# Nanobody variants against a winged helix DNA-binding protein

The nanobody covers a mostly helical surface on a winged helix DNA-binding domain-containing protein from the Terrabacteria group, where hydrophobic side chains lie among charged ones. All structures and binding outcomes here are computer predictions, not measurements.

Target: MTDAQPAHPALALDETVHQRIRLGILTVLAETAECAFTTLRDQLQLSDGNLSRHLRVLEEAGLVEIRKGYEGRKPCTWLKLTRQGGAALRREIAALEQLLERMRTTDALE

Starting nanobody: ELQLVESGGGLVQAGGSLTVSCAASGFTLSRVIMGWSRQAPGKERELVAMIFPNGDTLYADTVEGRFTISRDNAKNTLYLQMNSLKPEDTAMYYCVAVRLRRLAYGRDFGLYWGQGTQVTVSG

Folding the sequences together gives this model.
């Protein structure tokens, strides 16, 4: 039994990306050029602390950029998907597609 | 109802070019992560190109520099321009719509694709 060439797709899932909240963050940021912290918090229904913790993990991995700035005259934290973050999201989607393809092939044994 | 219909496949010589198209209905294509996957017989499915709603594009290493993903928002249509085609690019090409909102819950997660369009590169 030699199946070393195609590794199981789940092995390509990235622990930094494949987490409910962090995947949610990345997908929202993929939809916009920049997103305010409070907008992201409200959209994902998170506390400030919970969002901050997950953003720190993503920033340390280089997947998001956090910038202090302003909205009008009000201080505002701005969030943006980096190119590395987009690449990580693409790899996550590719792995999920392969996983689903395996499930479809199994179902075809009817 | 979400539908994806691929077209534009065919036979092309190695080194040639071909554009495949995907007509989307039931949703606004520019608001969704879209991509192109391909699958050759006996091979794993490969996500080769992706375009985010914000316009950013990303490619698999195997096609970088040769393939270009684009969209026409007025026609709700996705494109893949394939240049410098090689025999190993021969595959069924699928338009993919990606909805990854709550993977942990399984709700609204989905990869959607059509029936595909065949691209065959000879020579």
């Amino acid at each position: 039994m030699t199946d070393a060439q195609p590794a199981h797709p789940a092995l390509a899932l990235d622990e930094t990306v494949h987490q409910r909240i962090r995947l949610g963050i990345l997908t929202v940021l993929a939809e916009t050029a920049e997103c305010a912290f409070t907008t992201l918090r409200d959209q994902l229904q998170l506390s400030d602390g919970n969002l901050s913790r997950h953003l720190r993990v993503l920033e340390e991995a280089g997947l998001v950029e956090i910038r202090k700035g302003y909205e009008g005259r009000k201080p505002c934290t701005w969030l943006k998907l980096t190119r590395q973050g987009g690449a990580a999201l693409r790899r996550e989607i590719a792995a999920l597609e392969q996983l689903l393809e395996r499930m479809r092939t199994t179902d075809a044994l009817e | 109802e979400l539908q994806l219909v691929e077209s534009g496949g065919g036979l092309v010589q190695a080194g040639g070019s071909l554009t495949v198209s995907c007509a989307a209905s039931g949703f606004t294509l520019s608001r969704v992560i879209m991509g192109w996957s391909r699958q050759a017989p006996g091979k794993e499915r490969e996500l080769v190109a992706m375009i985010f709603p914000n316009g950013d594009t990303l490619y698999a290493d195997t096609v970088e520099g040769r393939f270009t993903i684009s969209r026409d928002n007025a026609k709700n249509t996705l494109y893949l321009q394939m240049n410098s085609l090689k025999p190993e690019d021969t595959a069924m090409y699928y338009c993919v719509a990606v909805r990854l909102r709550r993977l942990a819950y399984g709700r609204d997660f989905g990869l959607y694709w059509g029936q595909g369009t065949q691209v065959t590169v000879s020579g």

Numbering runs sequentially along each chain, not by an antibody scheme. Every replacement is in the binder and is made on, and compared with, the best design so far.

## Round 1: R107F

Binder R107, in CDR3, has no steady contact with the target. With phenylalanine there, predicted affinity rises sharply, and the replacement is kept. F107 rests against target G24 and L44 and forms a backbone hydrogen bond with target R20. The ring probably fills space left open by the glycine's lack of a side chain.

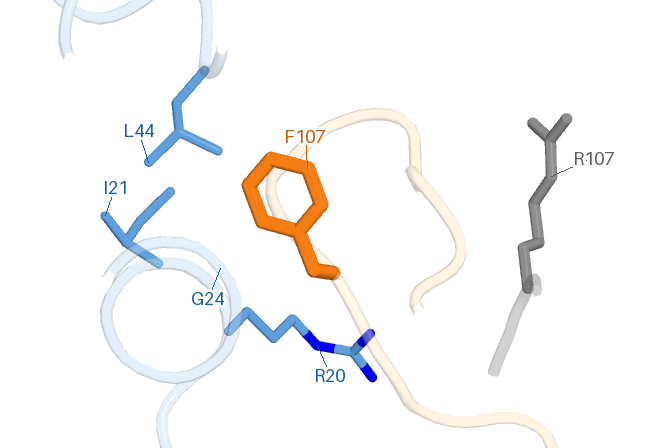
R107F near target R20, G24 and L44, with the old binder overlaid on the new pose (old side chain gray, new orange, target blue). Dashes in these pictures mark polar contacts in a single prediction; the text follows the consensus of the predictions, so the two can differ.

## Round 2: P53I

In CDR2, P53 lies against target E31. Predicted affinity falls steeply with isoleucine, so proline stays. No reliable bound structure emerges, leaving no contacts to interpret, but proline's rigid ring may help shape the loop.

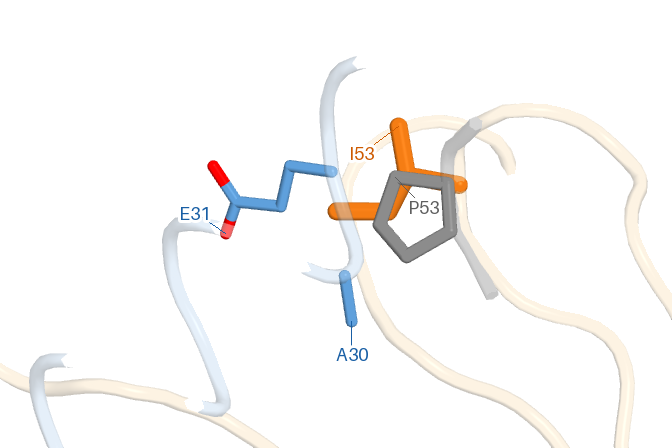
P53I beside target A30 and E31.

## Round 3: I33L

CDR1 residue I33 touches target I93. Leucine lowers predicted affinity and is dropped. It meets target A30 and L89 instead, while binder F52 loses target L81 and L89. Moving the side chain's branch point may disturb the neighboring CDR2.

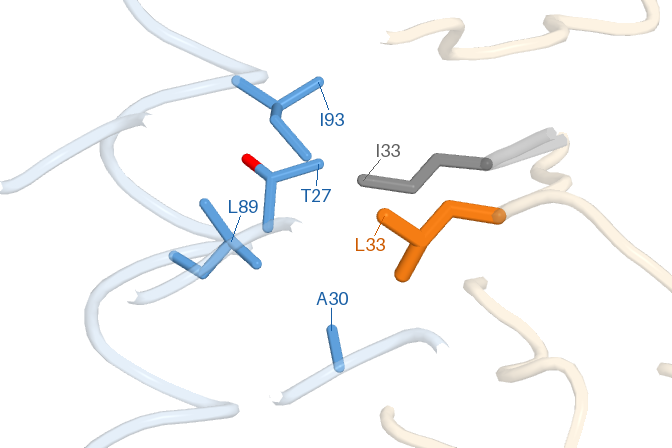
I33L among target A30, L89 and I93.

## Round 4: F109L

F109, in CDR3, sits on a hydrophobic patch formed by target L23, L89, I93 and L96. Predicted affinity rises with leucine, which is carried forward. L109 retains target L23 and L96 and adds T27. A smaller, still nonpolar side chain may fit more easily between these helices.

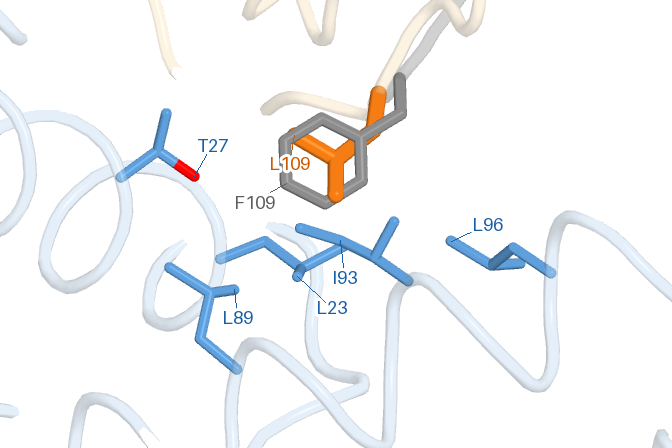
F109L with target L23, T27, L89, I93 and L96.

## Round 5: G106P

G106, in CDR3, only grazes target R20 and I21. Proline brings a large fall in predicted affinity and is discarded. It makes little contact itself, and binder F107 loses its backbone bond to target R20. The loop probably needs glycine's flexibility or small size.

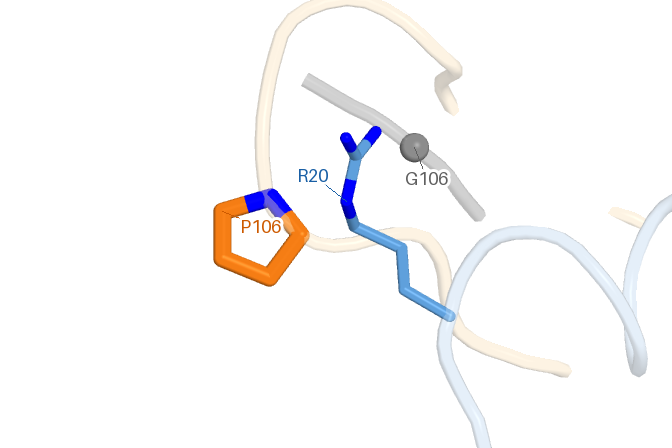
G106P near target R20, with the old binder overlaid on the new pose.

## Round 6: L100Y

Binder L100, in CDR3, covers target G24 and T27. Predicted affinity falls sharply with tyrosine, so leucine remains. Y100 also reaches target V28 and L44, but binder F107 loses both L44 and its bond to R20 on the target. The two rings may compete for the same space.

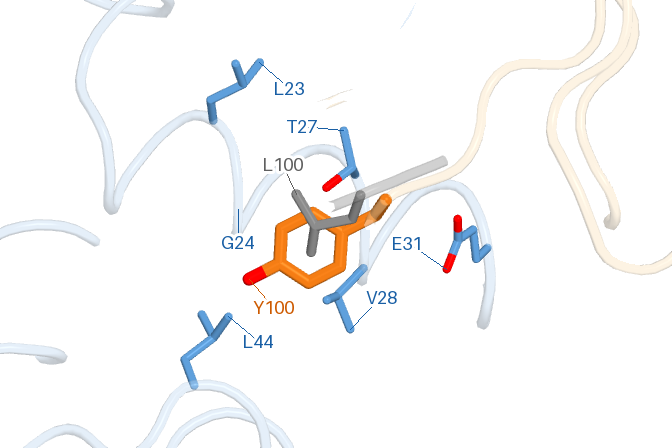
L100Y against target G24, T27, V28 and L44.

## Round 7: V98S, R102K and F107P

In CDR3, V98 touches target I93, R102 hydrogen-bonds to target Q43, L44 and Q45, and F107 engages target R20, G24 and L44. Predicted affinity falls steeply, and none of the replacements is kept. The variant cannot be placed reliably on the target. Proline lacks both an aromatic ring and a backbone NH, a plausible cost, though the three effects cannot be separated.

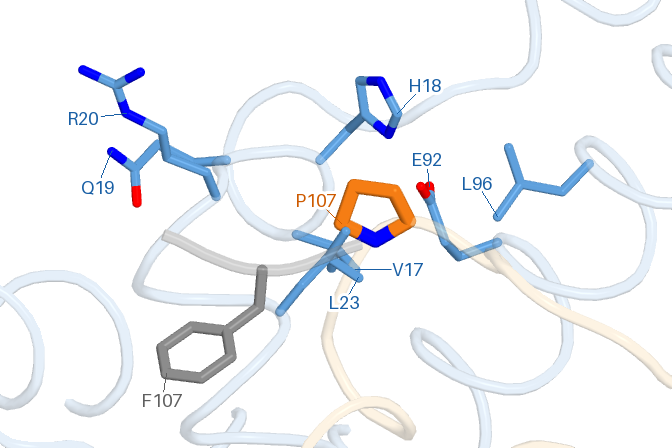
F107P near target R20 and L23, with the variant overlaid on the earlier design's pose.

## Round 8: L58H, Y105D and F107Y

L58, in CDR2, contacts target G86 and R90. In CDR3, Y105 only brushes target R20, while F107 bonds to that residue's backbone and covers target G24 and L44. Predicted affinity rises, and all three replacements join the best design so far.

H58 extends its contacts to target R83 and A87, D105 forms a salt bridge with target R20, and Y107 adds a hydrogen bond to the backbone of target L44. Pairing a negative side chain with the arginine is an appealing explanation, but any of the three could contribute.

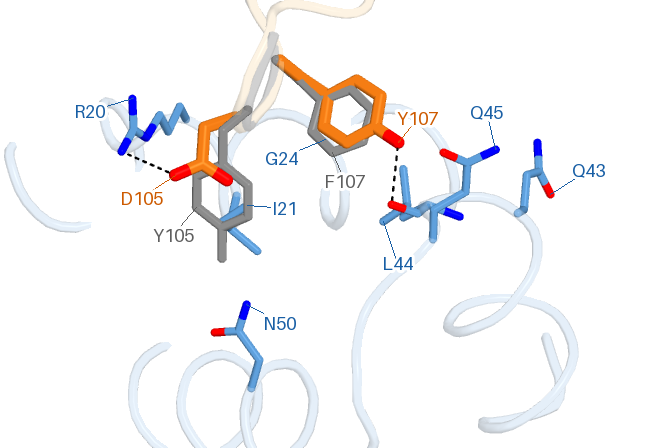
F107Y and Y105D with target R20, G24 and L44.

## Round 9: P53I, D56G and L109F

Binder P53 touches target E31, D56 in CDR2 has no steady partner, and L109 now meets target L23, I93 and L96. The combination lowers predicted affinity and is set aside. I53 still touches target E31, G56 stays out of contact, and F109 trades target L23 for target L100. The fall agrees with the earlier single comparisons at 53 and 109, while the effect of D56G is unknown.

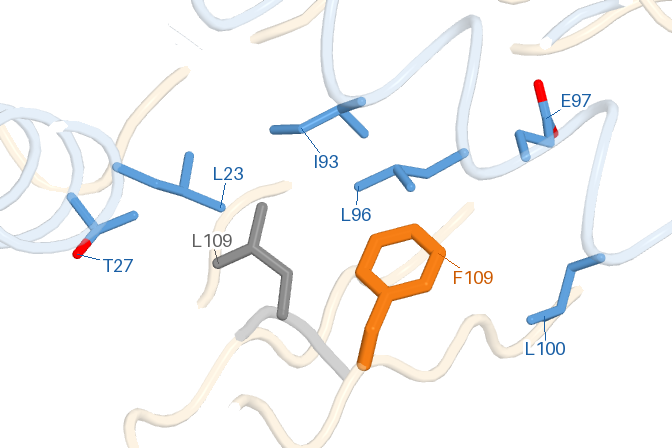
L109F among target L23, I93, L96 and L100.

## Round 10: H58Y

Binder H58 lies along target R83, G86, A87 and R90. Predicted affinity is about the same with tyrosine, and histidine stays. Y58 touches the same residues, suggesting that either flat ring suits this stretch of helix.

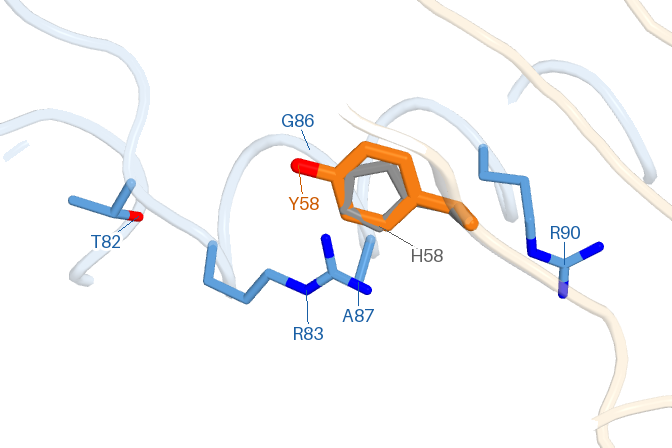
H58Y along target R83, G86, A87 and R90.

## Round 11: P53T, D105K and L109F

Binder P53 contacts target E31, D105 pairs with target R20, and L109 rests on target L23, I93 and L96. A large fall in predicted affinity follows, and the set is dropped. T53 gains a hydrogen bond to the backbone of target A30, but K105 loses target R20 and F109 retains only target L96. Repulsion between lysine and arginine may add to the cost of the other replacements.

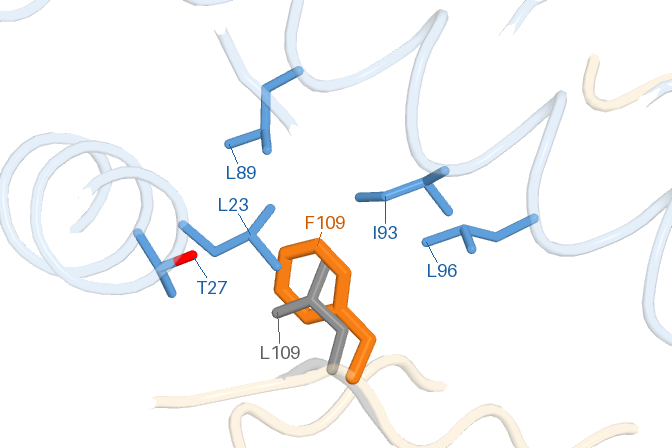
L109F near target L23, I93 and L96.

## Round 12: Y107F

Binder Y107 covers target G24 and L44 and hydrogen-bonds to the target backbone at R20 and L44. Removing its hydroxyl leaves predicted affinity essentially unchanged, so tyrosine remains. F107 loses the bond to target L44 but keeps the other contacts and adds target I21. The ring seems to matter more than the hydroxyl.

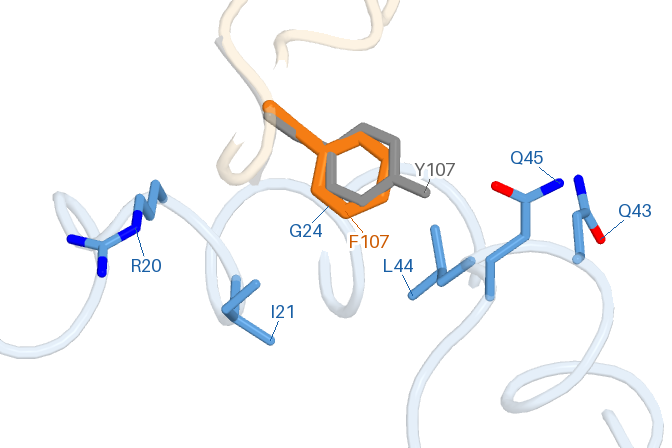
Y107F beside target R20, I21, G24 and L44.

## Round 13: N54W, L100V and L111I

N54, in CDR2, hydrogen-bonds to the target backbone at A30 and T32. In CDR3, L100 touches target G24 and T27, and L111 touches target E97 and L100. Predicted affinity falls sharply, and all three replacements are discarded.

W54 spreads over target L29 through A33 without asparagine's hydrogen bonds, V100 shifts from target G24 toward E31, and I111 adds target L96. Broader contact may not make up for the lost bonds, though no single replacement can be blamed.

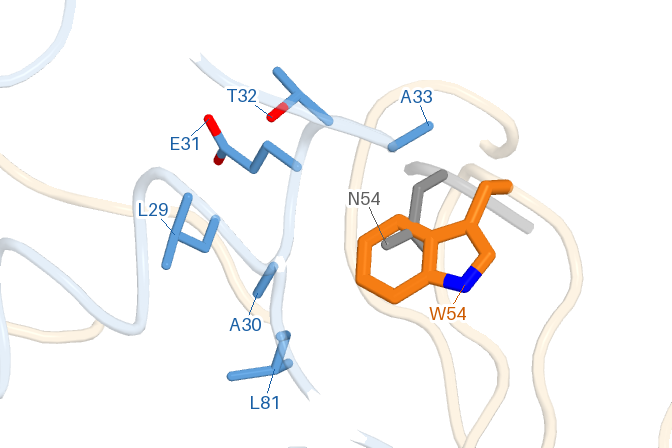
N54W over target L29, A30, E31, T32 and A33.

## Round 14: F52V, V98M and Y107P

F52, in CDR2, nestles among target A30, L81, G86 and L89. Binder V98 meets target I93, and Y107 engages target R20, G24 and L44. Predicted affinity falls a long way, so the best design so far stands. V52 reaches only target A30, M98 still touches target I93, and P107 touches only target R20, without hydrogen bonds. Removing both aromatic rings probably leaves gaps in the interface.

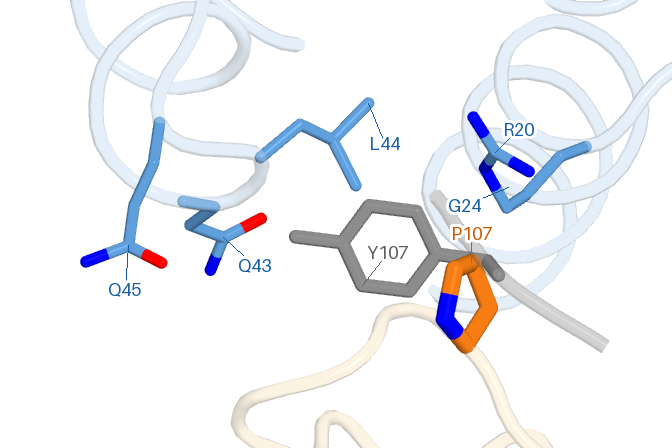
Y107P with target R20, G24 and L44.

## Round 15: P53F

Binder P53 rests on target E31. With phenylalanine, predicted affinity falls steeply, and proline is retained. As with isoleucine alone, there is no dependable bound structure, which suggests that hydrophobic bulk cannot substitute for proline's backbone shape.

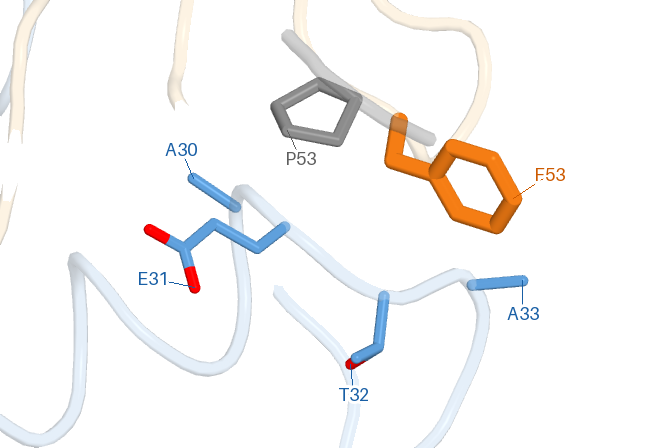
P53F near target A30, E31, T32 and A33.

## Round 16: F52L, R102F and D108M

Binder F52 contacts target A30, L81, G86 and L89. In CDR3, R102 hydrogen-bonds to target Q45, and D108 skims target L23. Predicted affinity falls, and nothing is carried forward. L52 keeps only target A30, F102 leaves target Q45 for G24, and M108 finds no steady partner. Reduced packing at 52 and the lost polar contact at 102 are both possible causes.

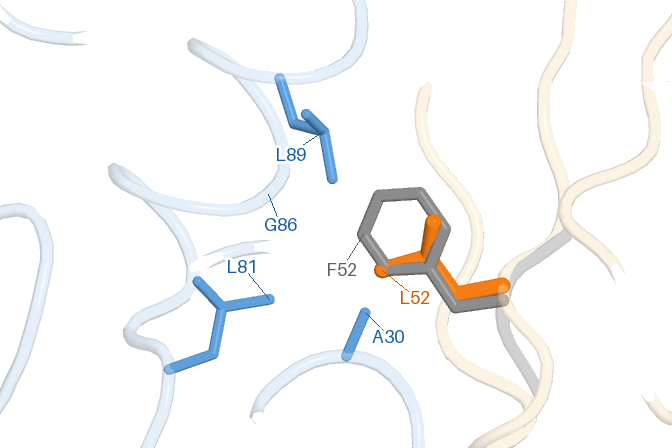
F52L among target A30, L81, G86 and L89.

## Round 17: G106W

Binder G106 makes only glancing contact with target R20 and I21. Tryptophan lowers predicted affinity, so glycine stays. W106 leans on target R20, while binder D105 loses its packing against that arginine. A side chain here may crowd its neighbor or restrict the loop.

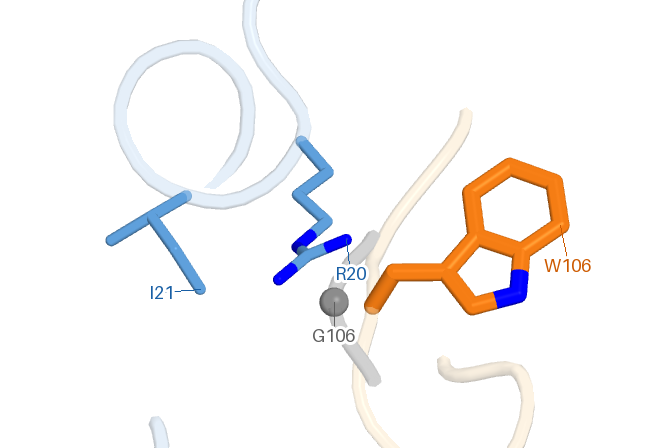
G106W beside target R20 and I21.

## The resulting design

The best design overall comes from round 8. It carries L58H, Y105D, R107Y and F109L relative to the start, and its predicted affinity is far higher.

Final nanobody: ELQLVESGGGLVQAGGSLTVSCAASGFTLSRVIMGWSRQAPGKERELVAMIFPNGDTHYADTVEGRFTISRDNAKNTLYLQMNSLKPEDTAMYYCVAVRLRRLADGYDLGLYWGQGTQVTVSG

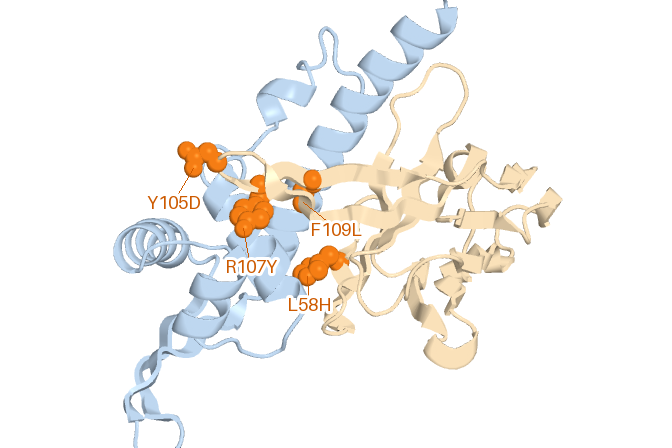
The final complex, with the target pale blue, the binder pale orange and side chains that differ from the start as orange spheres.

## What this target wants from a binder

In CDR3, the predictions favor an aromatic ring at 107, either phenylalanine or tyrosine, lying over target G24 and L44 with a backbone bond to target R20. They prefer glycine at binder 106 and leucine at binder 100 and 109, where the aromatic alternatives fare worse. Aspartate at 105 complements target R20, although it is only assessed alongside other replacements.

In CDR2, they favor proline at 53 and accept histidine or tyrosine at 58. Combined replacements suggest keeping the ring of F52 and the hydrogen bonds of N54. In CDR1, isoleucine is preferred to leucine at 33. Framework residues S37, R45 and W113 make modelled polar contacts around target E97 and E101, but are never varied.

The predictions argue against proline at binder 106 or 107, bulk at 106 and, more tentatively, a positive charge at 105 or a smaller side chain at 52. On this surface, a larger side chain tends to lower predicted affinity when its new contacts come at a neighbor's expense.